# Fitting a helical minibinder to a receiver domain

How can a small protein cover exposed aromatic and aliphatic side chains while satisfying the charges and backbone groups around them? That is the problem posed by this site on a response regulator receiver domain-containing protein from Dinghuibacter. All structures and outcomes here are computed, not measured.

Target: MKKVLVIDDEVDFCLLMKQFLQRKGYAVEIAHTLAEGLDKLQEYHPDLVFLDNNLPDGTGWEMAFSLMRLHPKLKINLISAFKNLMTPVDSQQVRVLEKPVSFSALEAYLY

Starting binder (74 residues): SSEEKRAYRREVKKIIRQVKRFIRKNKRDLEMLKREGASKEEIENAAFVIALLENLLRHLKRKLREVERELAQQ

Computed backbone of the complex, before any changes:
Amino acid sequence: MKKVLVIDDEVDFCLLMKQFLQRKGYAVEIAHTLAEGLDKLQEYHPDLVFLDNNLPDGTGWEMAFSLMRLHPKLKINLISAFKNLMTPVDSQQVRVLEKPVSFSALEAYLY
Amino acid sequence: SSEEKRAYRREVKKIIRQVKRFIRKNKRDLEMLKREGASKEEIENAAFVIALLENLLRHLKRKLREVERELAQQ
């Protein structure tokens, strides 16, 4: 039921996230580019996306705005080194998580 | 530090350019939707996204002015 997609090009981080989330009872898929992430979003139908802002093929915040338009029920955790630049994204749909990520902080961003 | 503030300024300027381009793209998309007779809901959603992006742009411009003021001190 609770499905998470992690979109981040750092492989070790994705594996740690998957292990953490699976222990919390989530099903998890991983993508390492925005394009792969979009394909998996359409196939996997996640309830929650962790989206890194810096990816090889573009920026996460641009994708987050596109997803807000196309997938109004999807929850998005945008991961950014510059959290204060994204604070106007005031939404029950999009939240900003600051880098570096800690697993204690991460629990607050789960549903 | 001044180095950290200058790096922040560069990043804010980069994001501002990206947001401006994205606003222009979304405005072109909205005009295309209107010409193609898209549903009222599709047009309203596109307009809402543009409004959010313009709010983000205003916020970023405010942040840029703040760091430029800090760099001008001393």

The binder's two helices lie across target W61, F65, L85 and P88, with E62 and R69 alongside. Swaps are always in the binder, and each mutant is compared with the parent, the best design so far.

## Q18E

Problem: Explain what Q18E does to predicted binding.

Solution: It leaves it about unchanged, so the parent stays. Both side chains, similar in shape, rest against target W61. Binder R21 gains a salt bridge to target E62, without evident benefit.

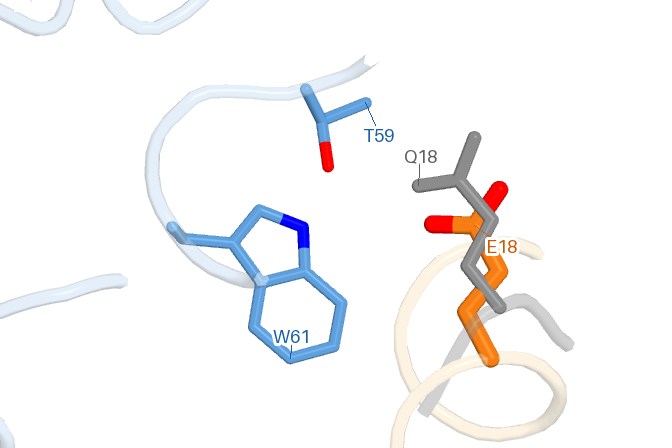
Q18E near target T59 and W61, with the old side chain gray, the new one orange and target residues blue. In every panel, a dashed line is a polar contact in that particular model; some don't hold up in repeat predictions, and the text doesn't count them.

## Y8K/E11L/H59E

Problem: Classify the modelled effect of Y8K/E11L/H59E on affinity.

Solution: Roughly neutral, and the parent stays. Position 8 loses target F82 and L85, but L11 covers both. Position 59 keeps target P88 while losing L85 and a hydrogen bond to the N84 backbone, which binder K63 now supplies. Losses and gains may cancel.

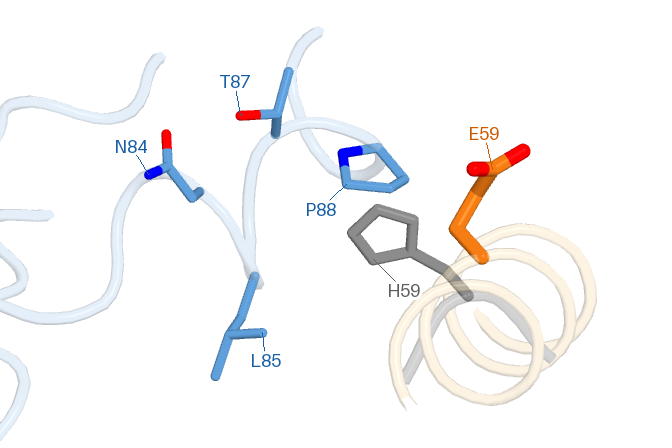
H59E near target N84, L85 and P88.

## N55Y

Problem: Where does N55Y land relative to the parent?

Solution: Below it, with no reliably predicted complex. N55 only grazes target P88, and a bulky ring may not fit there.

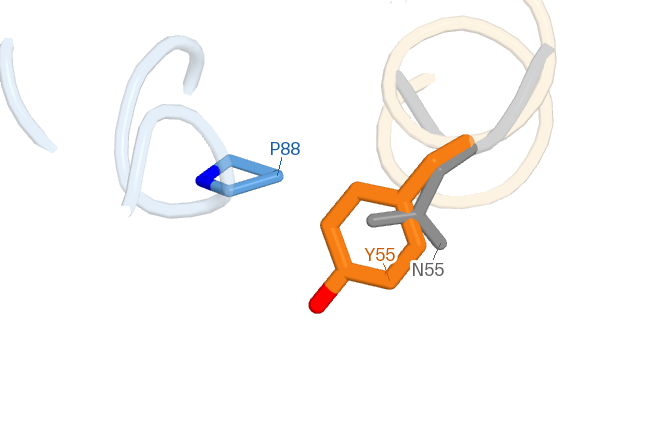
N55Y laid onto the parent's pose, near target P88.

## L56F

Problem: Is the target predicted to be bound less tightly after L56F?

Solution: No, more tightly, and this mutant becomes the parent. Leucine touches target F65 and P88; phenylalanine also reaches W61, M86 and V89. The larger ring apparently fills a hydrophobic hollow more completely.

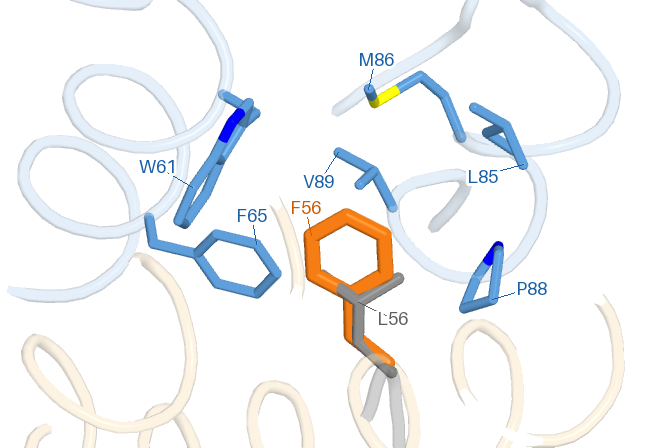
L56F among target W61, F65, M86, P88 and V89.

## Y8M/N45E/A46M

Problem: Explain what Y8M/N45E/A46M does to modelled binding.

Solution: It impairs it, and the mutant's placement is uncertain. In the parent, Y8 lies against target L85, while N45 and A46 skim R69. No one swap can be blamed.

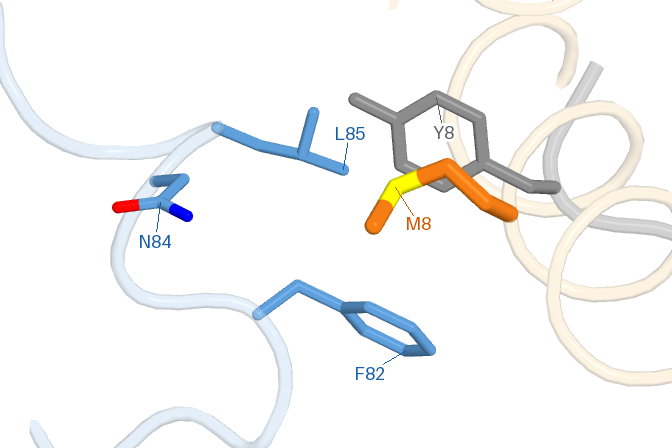
Y8M near target F82, N84 and L85.

## V12M/D29W/F56Y

Problem: Classify the computed effect of V12M/D29W/F56Y on affinity.

Solution: Strongly detrimental, with no dependable binding arrangement. The swaps enlarge a side chain touching target L85, remove the acid paired with R69, and add a hydroxyl to the ring in the hollow. Any could contribute.

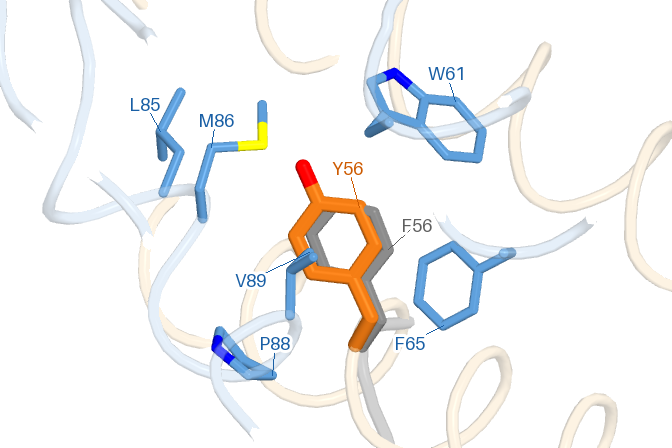
F56Y laid onto the parent's pose, among target W61, F65, M86, P88 and V89.

## F48R

Problem: Where does F48R land relative to the parent?

Solution: Above it in the predictions, making it the new parent. Neither residue touches the target consistently, so contacts do not explain the gain.

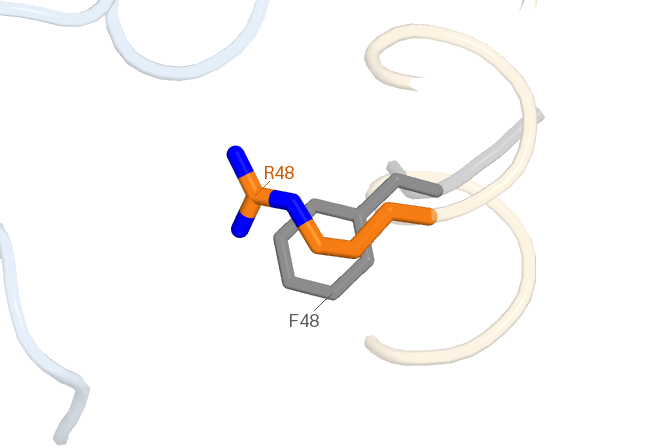
F48R, with no target residue close enough to draw.

## L53Y

Problem: Is the target expected to be bound less tightly after L53Y?

Solution: Yes, far less tightly, and the model cannot settle on a complex. L53 sits against target F65, where tyrosine is probably too large or too polar.

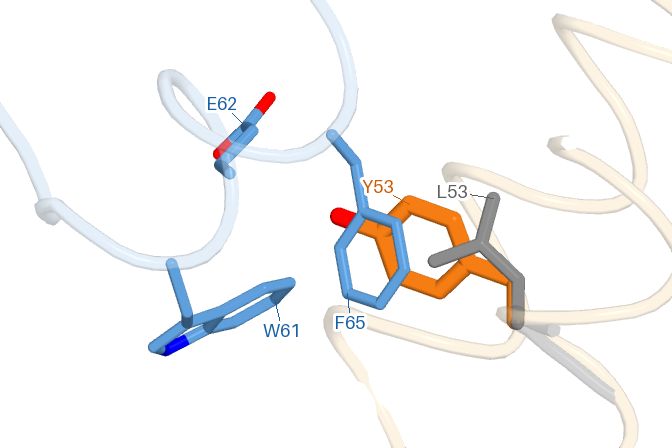
L53Y near target W61, E62 and F65.

## F22H

Problem: Explain what F22H does to predicted binding.

Solution: It enhances it, and H22 is carried forward. Histidine keeps contact with target W61 and E62 and adds a hydrogen bond to E62. Both it and binder V49 lose target F65, but a polar ring seems to suit the neighboring acid better.

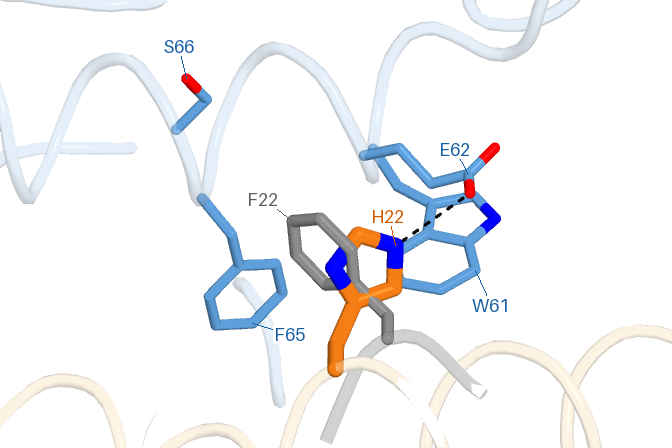
F22H near target W61, E62 and F65.

## H59L

Problem: Classify the modelled effect of H59L on affinity.

Solution: Strongly detrimental. Leucine retains target P88 but loses L85 and the hydrogen bond to the N84 backbone. Unlike in the H59E-containing mutant, binder K63 does not take over that bond, which may explain the difference. Elsewhere, target R69 exchanges binder A46 for D29 and comes near the like-charged K25.

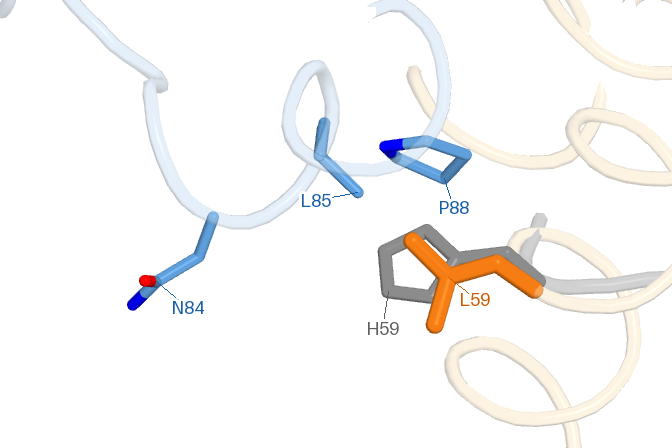
H59L near target N84, L85 and P88.

## L60A

Problem: Where does L60A land relative to the parent?

Solution: Below it in the predictions. Leucine rests on target L85, which alanine scarcely reaches, probably leaving a gap. Binder I15 picks up L85, while V49 loses target M68.

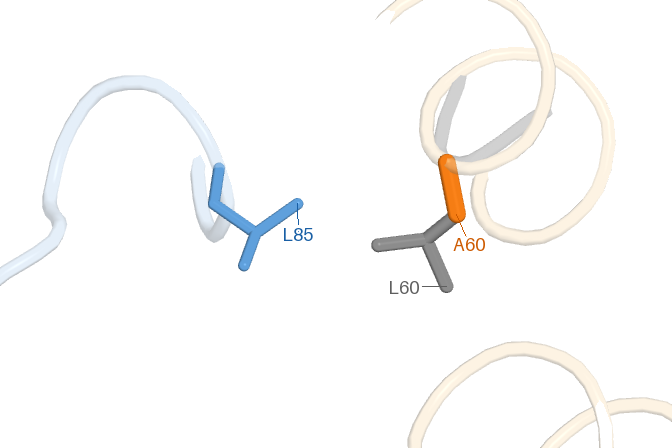
L60A near target L85.

## A46N

Problem: Is the target predicted to be bound less tightly after A46N?

Solution: Yes, far less tightly, although asparagine hydrogen-bonds to target R69 where alanine simply nestles against it. Binder K25 now lies near R69, so repulsion or lost close packing may outweigh the new bond.

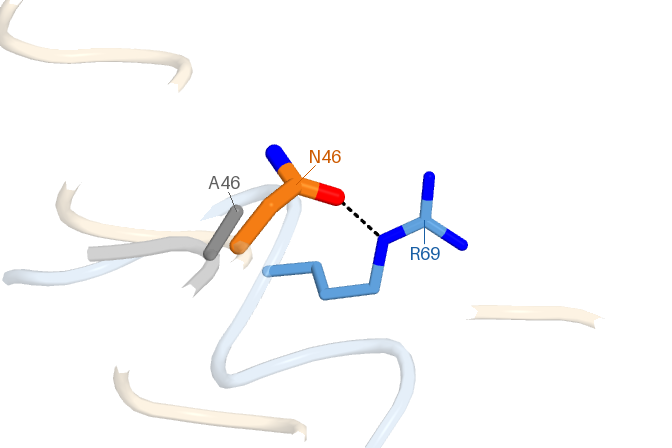
A46N near target R69.

## L52Y

Problem: Explain what L52Y does to computed binding.

Solution: It impairs it greatly. Tyrosine keeps leucine's contact with target F65 and adds M68 and S91, while R69 trades binder A46 for D29. The ring may nudge the helix out of place; more contact need not mean a better fit.

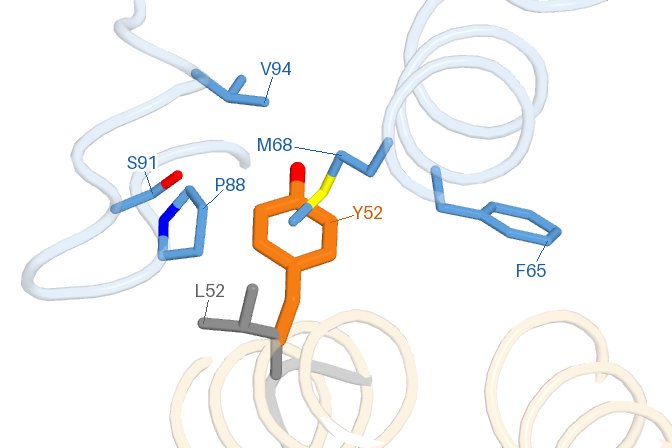
L52Y near target F65, M68, P88 and S91.

## N55A

Problem: Classify the predicted effect of N55A on affinity.

Solution: Enhancing, and A55 joins the parent. Both residues merely brush target P88, so contacts offer no explanation. Alanine's small size and helix preference may help, consistent with tyrosine's loss here.

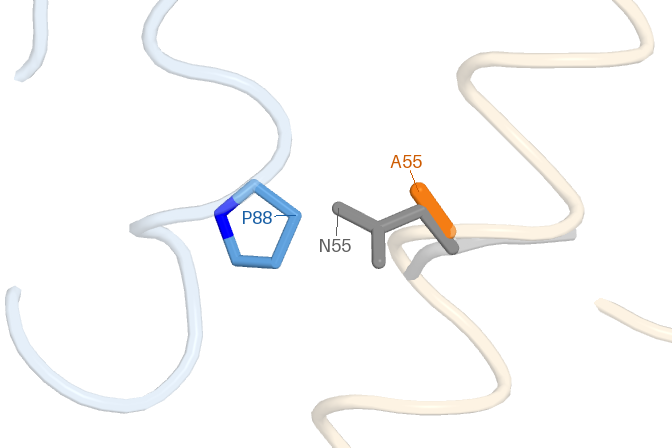
N55A near target P88.

## Y8D/L33I/L52N

Problem: Where does Y8D/L33I/L52N land relative to the parent?

Solution: Far below it, with no trustworthy modelled complex. In the parent, Y8 meets target L85, L33 grazes R69, and L52 skims F65, M68 and P88. Polar replacements beside hydrophobic surface may hurt, but no swap is isolated.

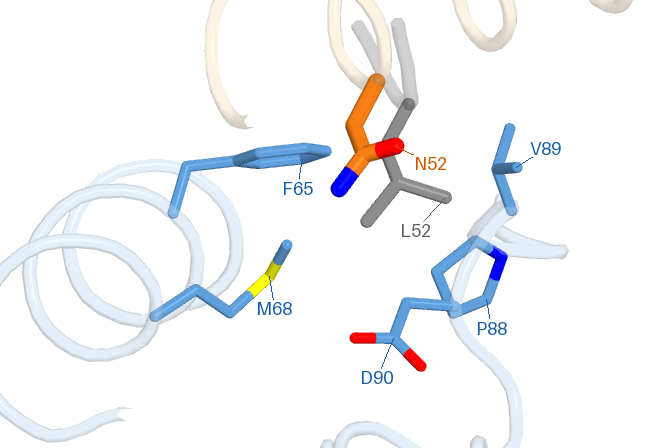
L52N near target F65, M68 and P88.

## Y8L/I15M/A51R

Problem: Is the target expected to be bound less tightly after Y8L/I15M/A51R?

Solution: No, more tightly, and all three swaps are kept. Position 8 still touches target L85, and position 51 makes no lasting contact before or after. Flexible M15 keeps isoleucine's contact with target W61 and adds M86, a plausible contribution that cannot be separated from the others.

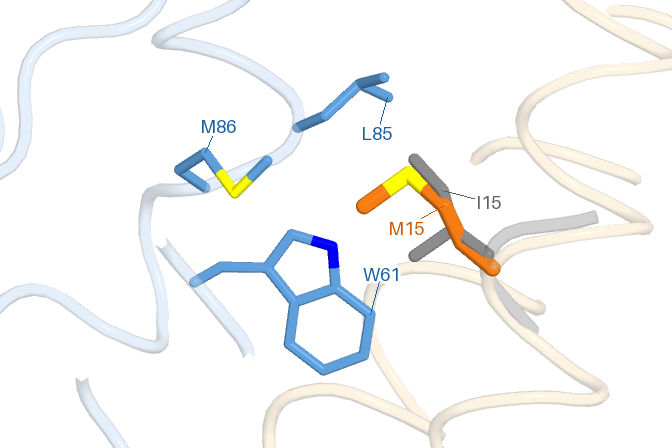
I15M near target W61, L85 and M86.

## R48V/L52Q/F56Y

Problem: Explain what R48V/L52Q/F56Y does to modelled binding.

Solution: It impairs it severely, leaving the binder's position unresolved. In this parent, R48 hydrogen-bonds to target Q93, which valine's side chain cannot do. The other swaps bring polar groups beside target F65 and P88. F56Y again accompanies a large loss, though never alone.

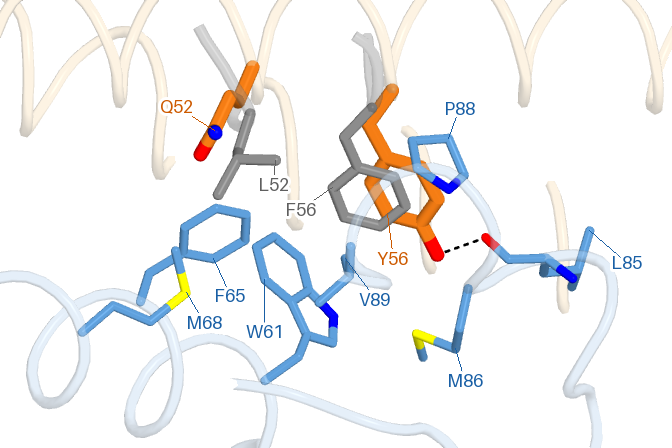
F56Y and L52Q near target W61, F65, M68 and P88.

## L60Y

Problem: Classify the computed effect of L60Y on affinity.

Solution: Strongly detrimental, with no credible docked arrangement. L60 now only brushes target L85, so direct contact explains little. Since alanine also loses, a medium-sized hydrophobic side chain may be what fits here.

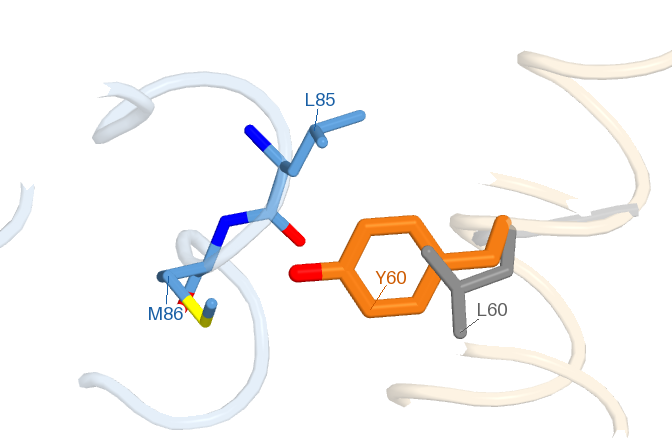
L60Y laid onto the parent's pose, near target L85 and M86.

## What this target wants

The best design carries Y8L/I15M/F22H/F48R/A51R/N55A/L56F. It is predicted to bind far better than the start, with a confidently modelled interface.

Final binder: SSEEKRALRREVKKMIRQVKRHIRKNKRDLEMLKREGASKEEIENAARVIRLLEAFLRHLKRKLREVERELAQQ

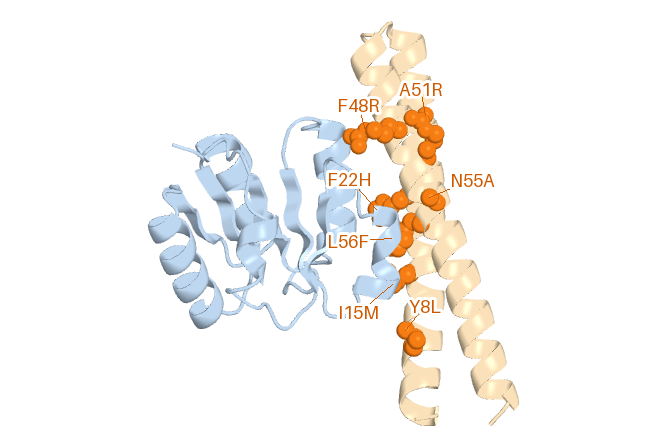
The final complex, with the target pale blue, the binder pale orange and side chains that differ from the start as orange spheres.

The predictions favor a hydrophobic center built on binder F56, among target W61, F65, M86, P88 and V89. Around it, binder L53 covers F65, M15 and V19 meet W61, V49 meets M68, and L8 and V12 cover L85.

At the rim, they favor matched polar partners: binder H22 and R21 for target E62, N26 and D29 for R69, N45 for the M68 and R69 backbone, and H59 for the N84 backbone. Arginine is favored at binder position 48, within reach of target Q93.

They also favor alanine at binder positions 46 and 55 and leucine at 52, 53 and 60. They argue against tyrosine at 52, 53, 55 or 60, shrinking L60, and leaving target N84 without its hydrogen bond. Less certainly, they disfavor a hydroxyl at 56, polar amides at 52 and positive charge close to target R69.